# Editing a nanobody against a DUF2285 domain-containing protein

The target was a DUF2285 domain-containing protein from Sphingomonadales: MNGGPPAADWQVAREYSALMLCDRRAFAWEWLRRTGRYRRLWAARDRLPVDAPISVGLLAWIDPAIPAPEARPIWSPDVDPKVLQTRAASRAPRPGDCFDVLALADYVSIAVDQGNREHWLISDGRWLIRLMHHDGTLLGRSTLLVHEIEGLDSAAPKIAALQQFLALTARGEMPAPLRPRESRAARWILELRTADALAAGASQKRIAEVLFGESVTARRWRVESASYRSRVQRLVKAAQQYLTDPFSGPWFR

The starting nanobody, numbered sequentially along its chain: EVQLVESGGGLVQPGGSLRLSCAASGFTFSDYWMSWVRQAPGKGLEWIGRIEDDGDLDYNPSLKSLVTISRDNSKNTLYLQMNSLRAEDTATYYCAKLNLEKGKQVPFSRAIYWGQGTTVTVSS

Predicted starting complex, target first:
Amino acid sequence: MNGGPPAADWQVAREYSALMLCDRRAFAWEWLRRTGRYRRLWAARDRLPVDAPISVGLLAWIDPAIPAPEARPIWSPDVDPKVLQTRAASRAPRPGDCFDVLALADYVSIAVDQGNREHWLISDGRWLIRLMHHDGTLLGRSTLLVHEIEGLDSAAPKIAALQQFLALTARGEMPAPLRPRESRAARWILELRTADALAAGASQKRIAEVLFGESVTARRWRVESASYRSRVQRLVKAAQQYLTDPFSGPWFR
Amino acid sequence: EVQLVESGGGLVQPGGSLRLSCAASGFTFSDYWMSWVRQAPGKGLEWIGRIEDDGDLDYNPSLKSLVTISRDNSKNTLYLQMNSLRAEDTATYYCAKLNLEKGKQVPFSRAIYWGQGTTVTVSS
């Protein structure tokens, strides 16, 4: 089958290294695009309803051959708790208080949902800001935004996203302290590489040799490498979990 | 190449009515959403409304009672009817082609194309 999993060579760590600097939502895409279900939906997309991407948490189809950070998925607000909800204020704005997208244009992708709301993705592929704008358009206008933030636990991810948005608009770029810093990204990359290795038919012994070094022999694997065996088994279990359900990972928490 | 040419602007008295036209060329007009936007002197752009390829309309709520957007796909022309005009409606009015479709995403550089604008002055 020539339409199989992504083209990255699981044996070459460098081919996954861009993910080290990505927002964790990039991993949701990396798992989704590997699933047989997503690839079948993609292949059939011209025969599906226009809102069919919602069934996989997306507002629009993305070619599963395109990896993060090149891919720019726009996730549904039902899945992504960091989507900022906005409306246009009717009051006269103070100077400097309006959103004007022109300085950020190179980062922007837009989708429209079935309720005619605009969904904005502002991203370099690694960091991202998501807006859902109610009632009208942000295209070609300078808009005083009203940010709608509810709850306590629900508010926390939105406050973090709002801080990034405000810094981005003030500076025209994402400041280094606010760029994604994912301490678990190295482990999550090992899980992706493990999934790709299994798809390529690699044995668990071969996976251990490539991911953990070249000192694992057949004798050591059976007698002295119980810790390598346990580590690979945990990676395989995680990979199988995320291939079954990409959204079971922590990508949207 | 995409071209949008607005016309029908001019001087009108308060309380009057005006119909603006936008002649479109360089694309299959009937396939695309279209929009009207205006800019009063010294102000930012203000969205007036959007008309989809199938005629579905979405208006700025603050202007909904004052304007009517329509399209004639046989003439590749977008229209804006404005009634009960006031001094605050003095602006340059722009036609825009939107490359937005439900269920698709588009980079900003391809989301919107602007016309040259036509000026409306409401003054006694």
């Amino acid at each position: 089958m020539n339409g199989g999993p992504p083209a990255a060579d699981w044996q070459v760590a460098r081919e996954y290294s861009a993910l080290m600097l990505c927002d964790r939502r990039a991993f949701a895409w990396e798992w989704l695009r590997r699933t047989g279900r997503y690839r079948r939906l993609w292949a059939a997309r011209d025969r599906l309803p226009v809102d069919a991407p919602i069934s996989v948490g997306l507002l629009a189809w993305i070619d599963p051959a395109i990896p993060a950070p090149e891919a720019r998925p726009i996730w549904s607000p039902d899945v992504d708790p960091k989507v900022l909800q906005t409306r246009a204020a009717s009051r006269a704005p103070r100077p400097g208080d309006c959103f004007d997208v022109l300085a950020l244009a190179d980062y922007v992708s837009i989708a429209v949902d079935q309720g005619n709301r605009e969904h904005w993705l502002i991203s370099d592929g690694r960091w991202l800001i998501r807006l859902m704008h109610h009632d009208g358009t942000l295209l070609g206008r300078s808009t005083l935004l009203v940010h709608e933030i509810e709850g306590l636990d629900s508010a926390a991810p939105k406050i973090a996203a709002l801080q990034q948005f405000l810094a981005l608009t003030a500076r025209g770029e994402m400041p280094a302290p606010l760029r994604p810093r994912e301490s678990r990204a190295a482990r999550w990359i090992l899980e992706l590489r493990t999934a790709d290795a299994l798809a390529a038919g690699a044995s668990q012994k071969r996976i251990a040799e490539v991911l953990f070094g070249e000192s694992v022999t057949a004798r050591r694997w059976r007698v002295e490498s119980a810790s390598y065996r346990s580590r690979v088994q945990r990676l395989v279990k995680a990979a199988q979990q995320y291939l079954t359900d990409p959204f079971s990972g922590p990508w949207f928490r | 190449e995409v071209q949008l040419v607005e016309s029908g602007g001019g001087l009108v008295q308060p309380g009057g009515s005006l119909r603006l036209s936008c002649a479109a060329s360089g694309f299959t007009f009937s396939d695309y959403w279209m929009s009207w936007v205006r800019q009063a002197p010294g102000k930012g752009l203000e969205w007036i409304g959007r008309i989809e390829d199938d005629g579905d309309l979405d208006y700025n709520p603050s202007l909904k009672s004052l304007v009517t957007i329509s399209r004639d796909n046989s003439k590749n022309t977008l229209y804006l009817q404005m009634n009960s005009l006031r001094a605050e409606d003095t602006a340059t009015y722009y036609c825009a082609k939107l490359n937005l479709e439900k269920g698709k995403q588009v980079p900003f550089s391809r989301a919107i194309y602007w016309g040259q604008g036509t000026t409306v002055t409401v003054s006694s």

All structures here were predicted, and the binding outcomes were computed from them rather than measured.

Round 1. E101Y and K104L, in the binder's CDR3 loop, left computed binding about level with the starting design, which remained the reference. Before and after, both positions only grazed the target: 101 at target V112, and 104 around target A60 and I110 to V112. The more hydrophobic replacements probably found little surface to bury.

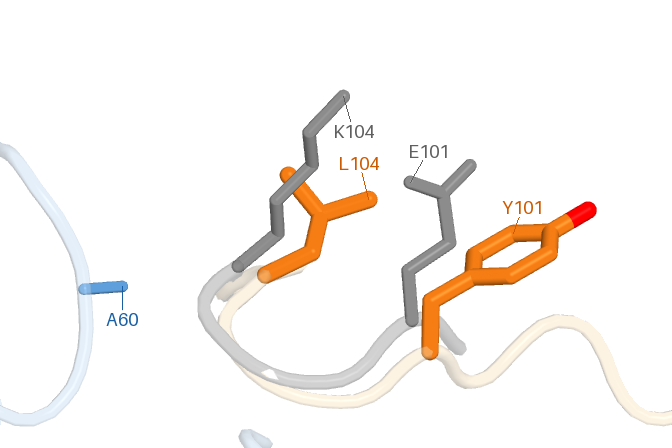
Binder edits K104L and E101Y with target A60, showing old side chains in gray, new ones in orange and the target in blue. The close-ups each come from a single predicted structure, whose polar contacts are dashed; the text goes by what most predictions agree on, which may be fewer bonds.

Round 2. With Q105Y and F108I in CDR3, predicted binding was weaker. In the reference, binder Q105 lay against target A60, I62, I74 and A111 and hydrogen-bonded to the backbone of target R72. Binder F108 occupied a hydrophobic patch formed by target V101, L102, A105, V108, W120 and L139. The variant could not be placed reliably, so neither edit could be singled out.

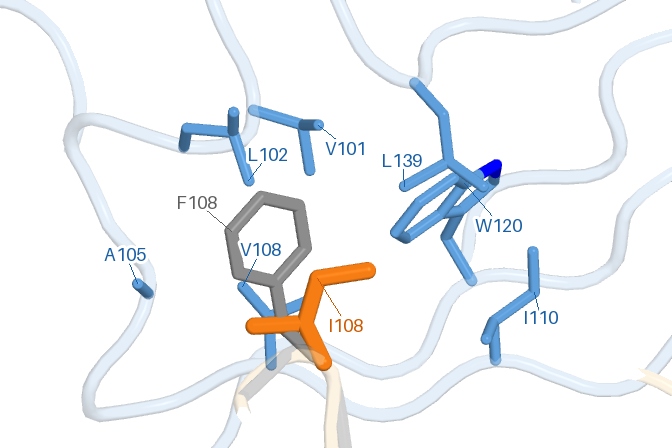
Binder edit F108I among target V101, L102, A105, V108, W120 and L139.

Round 3. K104Y and Q105W ranked lower than the reference, again without a dependable model of the complex. Binder K104 had been peripheral, whereas Q105 had fitted closely against the target. Alongside round 2, this suggested that an aromatic ring was too bulky at 105, though neither round tested that alone.

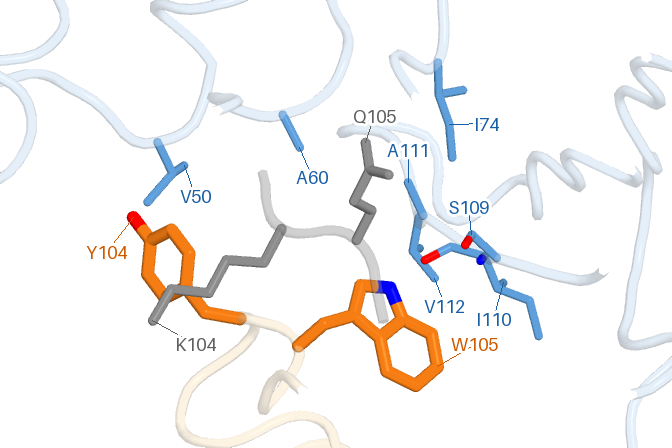
Binder edits Q105W and K104Y laid onto the reference pose, with target A60, I74 and S109 to V112.

Round 4. Predicted affinity decreased with the CDR3 edits L100W and G103A. The tryptophan kept the leucine's contacts with target V112 and L139 but lost I110. Binder A103 gained packing against target V50 and a backbone hydrogen bond with target V112. Since those gains looked helpful, the bulky tryptophan was the likelier cost, perhaps by shifting neighboring contacts.

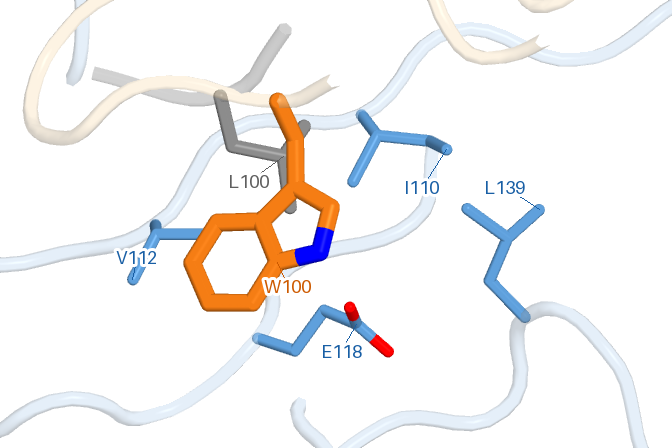
Binder edit L100W beside target I110, V112, E118 and L139.

Round 5. Q105I with F108L made little difference to predicted binding, and the reference stood. Binder I105 still touched target A60, I62 and I74, but its side chain could not hydrogen-bond to R72. Binder L108 covered less of the hydrophobic patch, retaining target L102, A105 and V108 and the backbone hydrogen bond to the last of these. Both sites appeared to tolerate aliphatic side chains.

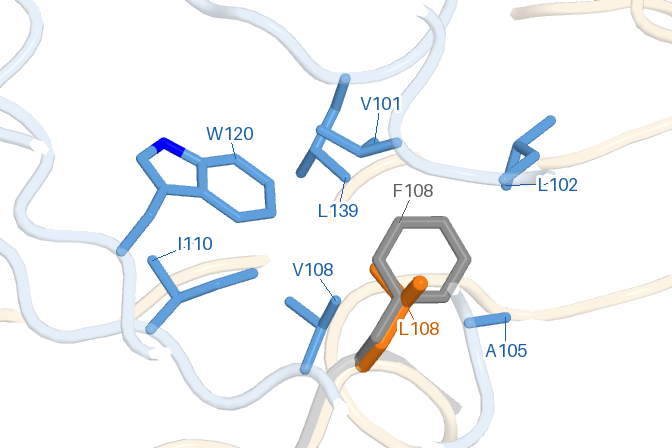
Binder edit F108L with target V101, L102, A105, V108, W120 and L139.

Round 6. E101K and G103Y came out ahead in the prediction, and both were carried into a new reference. Binder position 101 still only brushed target V112 despite its reversed charge. At 103, where glycine had made little contact, tyrosine spread across target V50, D51, I54, L59, D113 and Q114. It also paired backbones with target V112 and hydrogen-bonded to the backbone of target Q114. A broad ring with a polar tip suited this mixed surface and probably drove the gain, although an effect of the lysine could not be excluded.

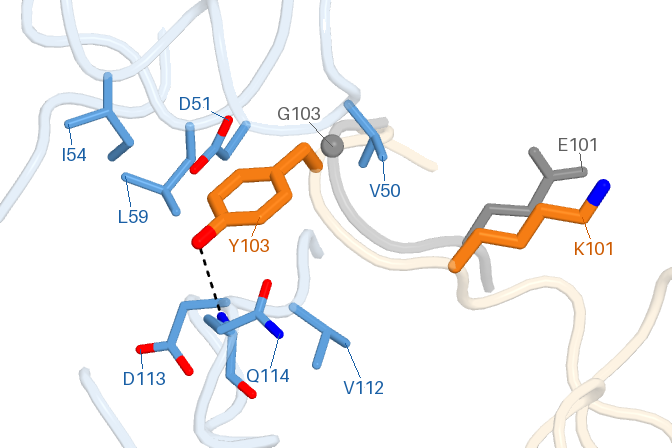
Binder edits G103Y and E101K with target V50, D51, I54, L59 and V112 to Q114.

Round 7. After Y103L and K104Y, computed binding went down. Binder L103 preserved the backbone pairing with target V112, but lost target I54, L59 and the hydrogen bond to Q114. Binder Y104 stayed at the margin, so a ring one position along apparently could not substitute. The salt bridge from binder R50 to target E118 also disappeared.

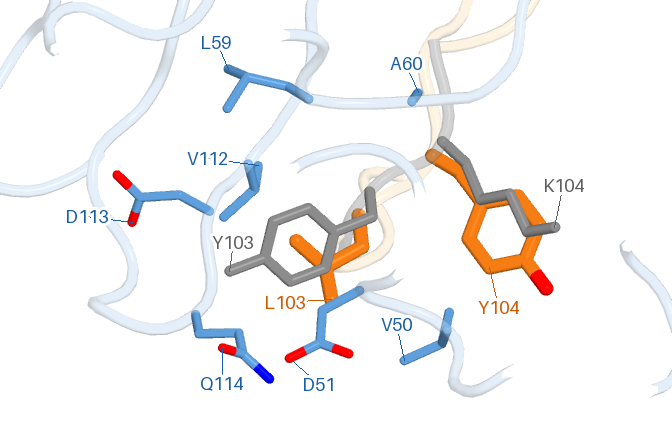
Binder edits Y103L and K104Y with target V50, D51, L59, A60 and V112 to Q114.

Round 8. Q105I and F108V increased predicted affinity, and the variant became the reference. Binder I105 gave up hydrogen bonds to target R72 and S109 and rested against target A60, I62 and I74. Binder V108 held on to target L102, A105, V108 and W120 and kept its backbone hydrogen bond, but no longer reached target V101 or L139. Binder L100 also lost its packing. These changes, mostly losses, did not explain the improvement.

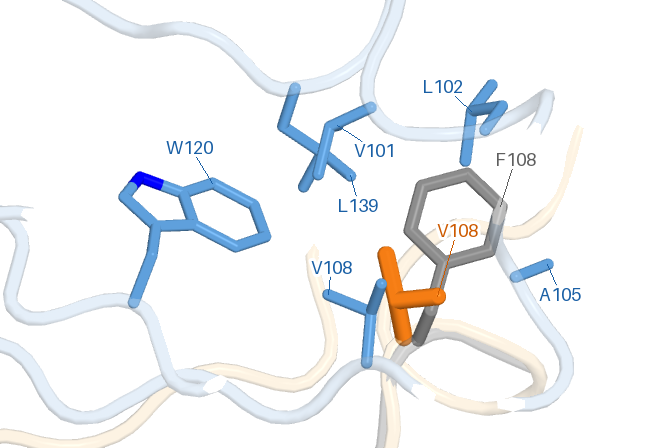
Binder edit F108V among target V101, L102, A105, V108, W120 and L139.

Round 9. Combining D58G in CDR2 with I112R in CDR3 made predicted binding far weaker. Binder I112 had packed against target L139, while the arginine only skimmed that residue and target L102. A charge was plausibly a poor match for those leucines. Binder D58 had little contact to lose, just a light touch on target G136, but glycine might also have loosened CDR2.

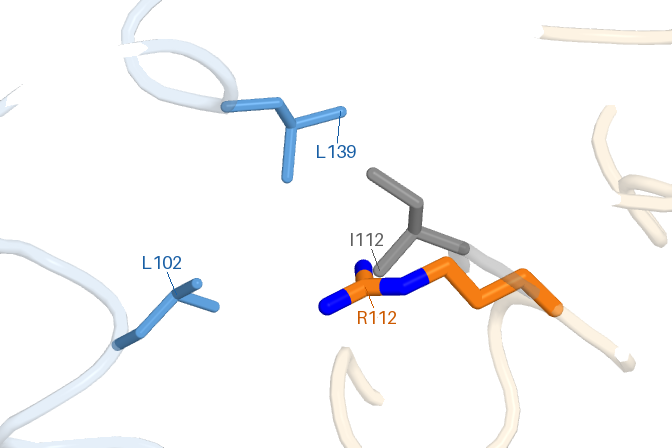
Binder edit I112R near target L102 and L139.

Round 10. The variant with V108T and A111S, both in CDR3, came out behind in the prediction. Binder T108 added a hydrogen bond to the backbone of target V108 but lost target A105. Binder S111 touched target L139, as the alanine had. Both edits placed hydroxyl groups against hydrophobic surface, where the cost of shedding water may have outweighed the added bond.

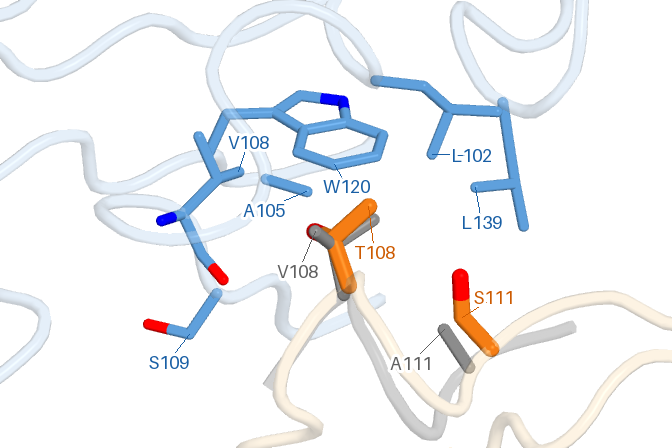
Binder edits V108T and A111S with target L102, A105, V108, W120 and L139.

Round 11. Computed binding fell sharply with V106I and A111L. Binder position 106 kept its backbone hydrogen bond to target I110, and binder L111 reached that same residue as well as target L139. Meanwhile, the binder's framework residue W114 lost contact with target G140. The larger side chains may have crowded the interface, but the contacts did not account for so large a drop.

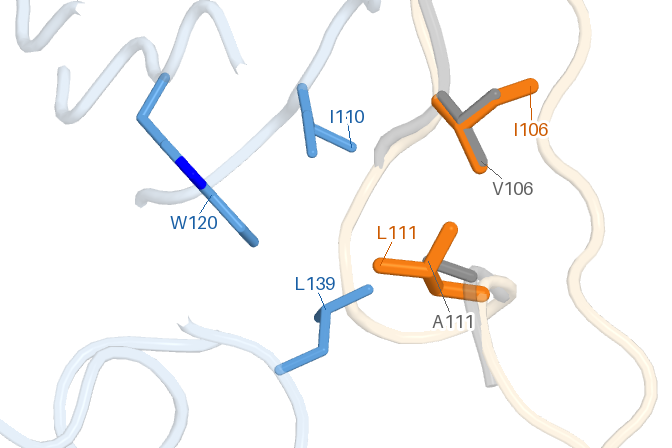
Binder edits V106I and A111L beside target I110, W120 and L139.

Round 12. R50K and D58S, both in CDR2, ranked far lower than the reference. Binder R50 had formed a salt bridge with target E118. Lysine kept the charge but settled against target G136 and T137 instead, hydrogen-bonding to the G136 backbone. Binder S58 remained marginal, and binder W47 and W114 lost contacts with target G136 and G140, respectively. The missing salt bridge was a likely cause, though the serine could have contributed.

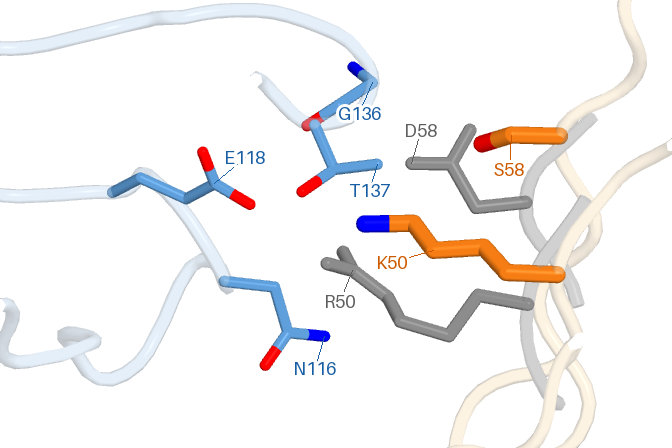
Binder edits R50K and D58S with target N116, E118, G136 and T137.

Round 13. With D58L and I105Q, predicted binding was stronger, and both edits entered the reference. Binder L58 packed against target N116, where the aspartate had only grazed target G136. The restored binder Q105 kept target I74 and exchanged packing on target A60 and I62 for hydrogen bonds to S109 and the R72 backbone. Either the new packing or the recovered polar contacts could have supplied the gain.

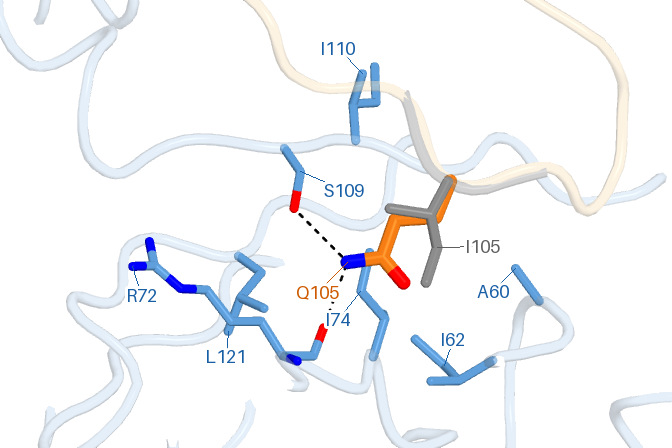
Binder edit I105Q with target A60, I62, R72, I74 and S109.

Round 14. E52G in CDR2 and Y103L in CDR3 lowered predicted affinity. The glycine removed a faint contact with target N116. As in round 7, binder L103 lost target I54, L59 and the hydrogen bond to Q114. Seeing the same losses with a different partner edit strengthened the inference that the tyrosine mattered.

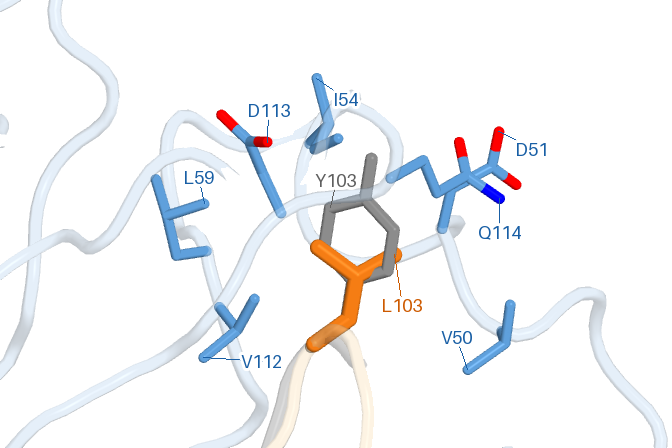
Binder edit Y103L among target V50, D51, I54, L59 and V112 to Q114.

The best design came from round 13 and ranked far higher than the start, with a confidently predicted interface. It carried D58L, E101K, G103Y and F108V, with position 105 back to glutamine.

Its sequence: EVQLVESGGGLVQPGGSLRLSCAASGFTFSDYWMSWVRQAPGKGLEWIGRIEDDGDLLYNPSLKSLVTISRDNSKNTLYLQMNSLRAEDTATYYCAKLNLKKYKQVPVSRAIYWGQGTTVTVSS

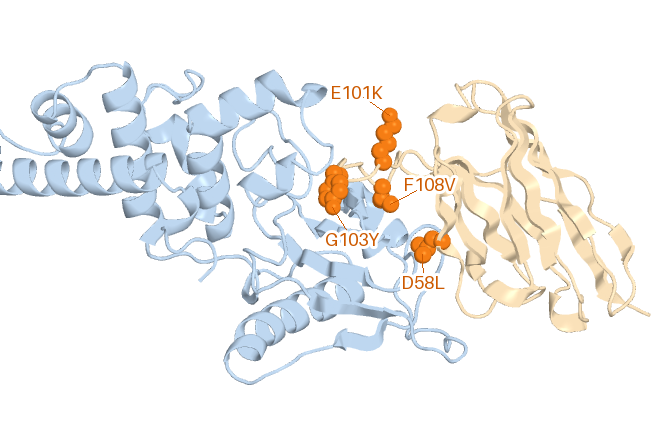
The whole final complex, with the target in pale blue, the binder in pale orange and the side chains that differ from the start as orange spheres.

For this target, the predictions favored a CDR3 whose backbone, at binder positions 103, 106 and 108, paired with the target strand at V112, I110 and V108. Among binder side chains, tyrosine was preferred at 103, where it reached target I54 and L59. Position 108 suited a hydrophobic residue facing target L102 and W120, with valine in the best designs. Position 105 accepted glutamine or isoleucine against target I74.

Around that core, the predictions favored binder R50 opposite target E118, binder L58 beside target N116, and the nonpolar binder residues A111 and I112 against target L139. Binder positions 101 and 104 offered little direct contact. Because edits came in pairs, the binder features to avoid remained inferences: aromatic rings at 105, tryptophan at 100, leucine in place of Y103, polar groups at 108, 111 or 112, extra bulk at 106 and 111, lysine at 50, and possibly very small residues at 58.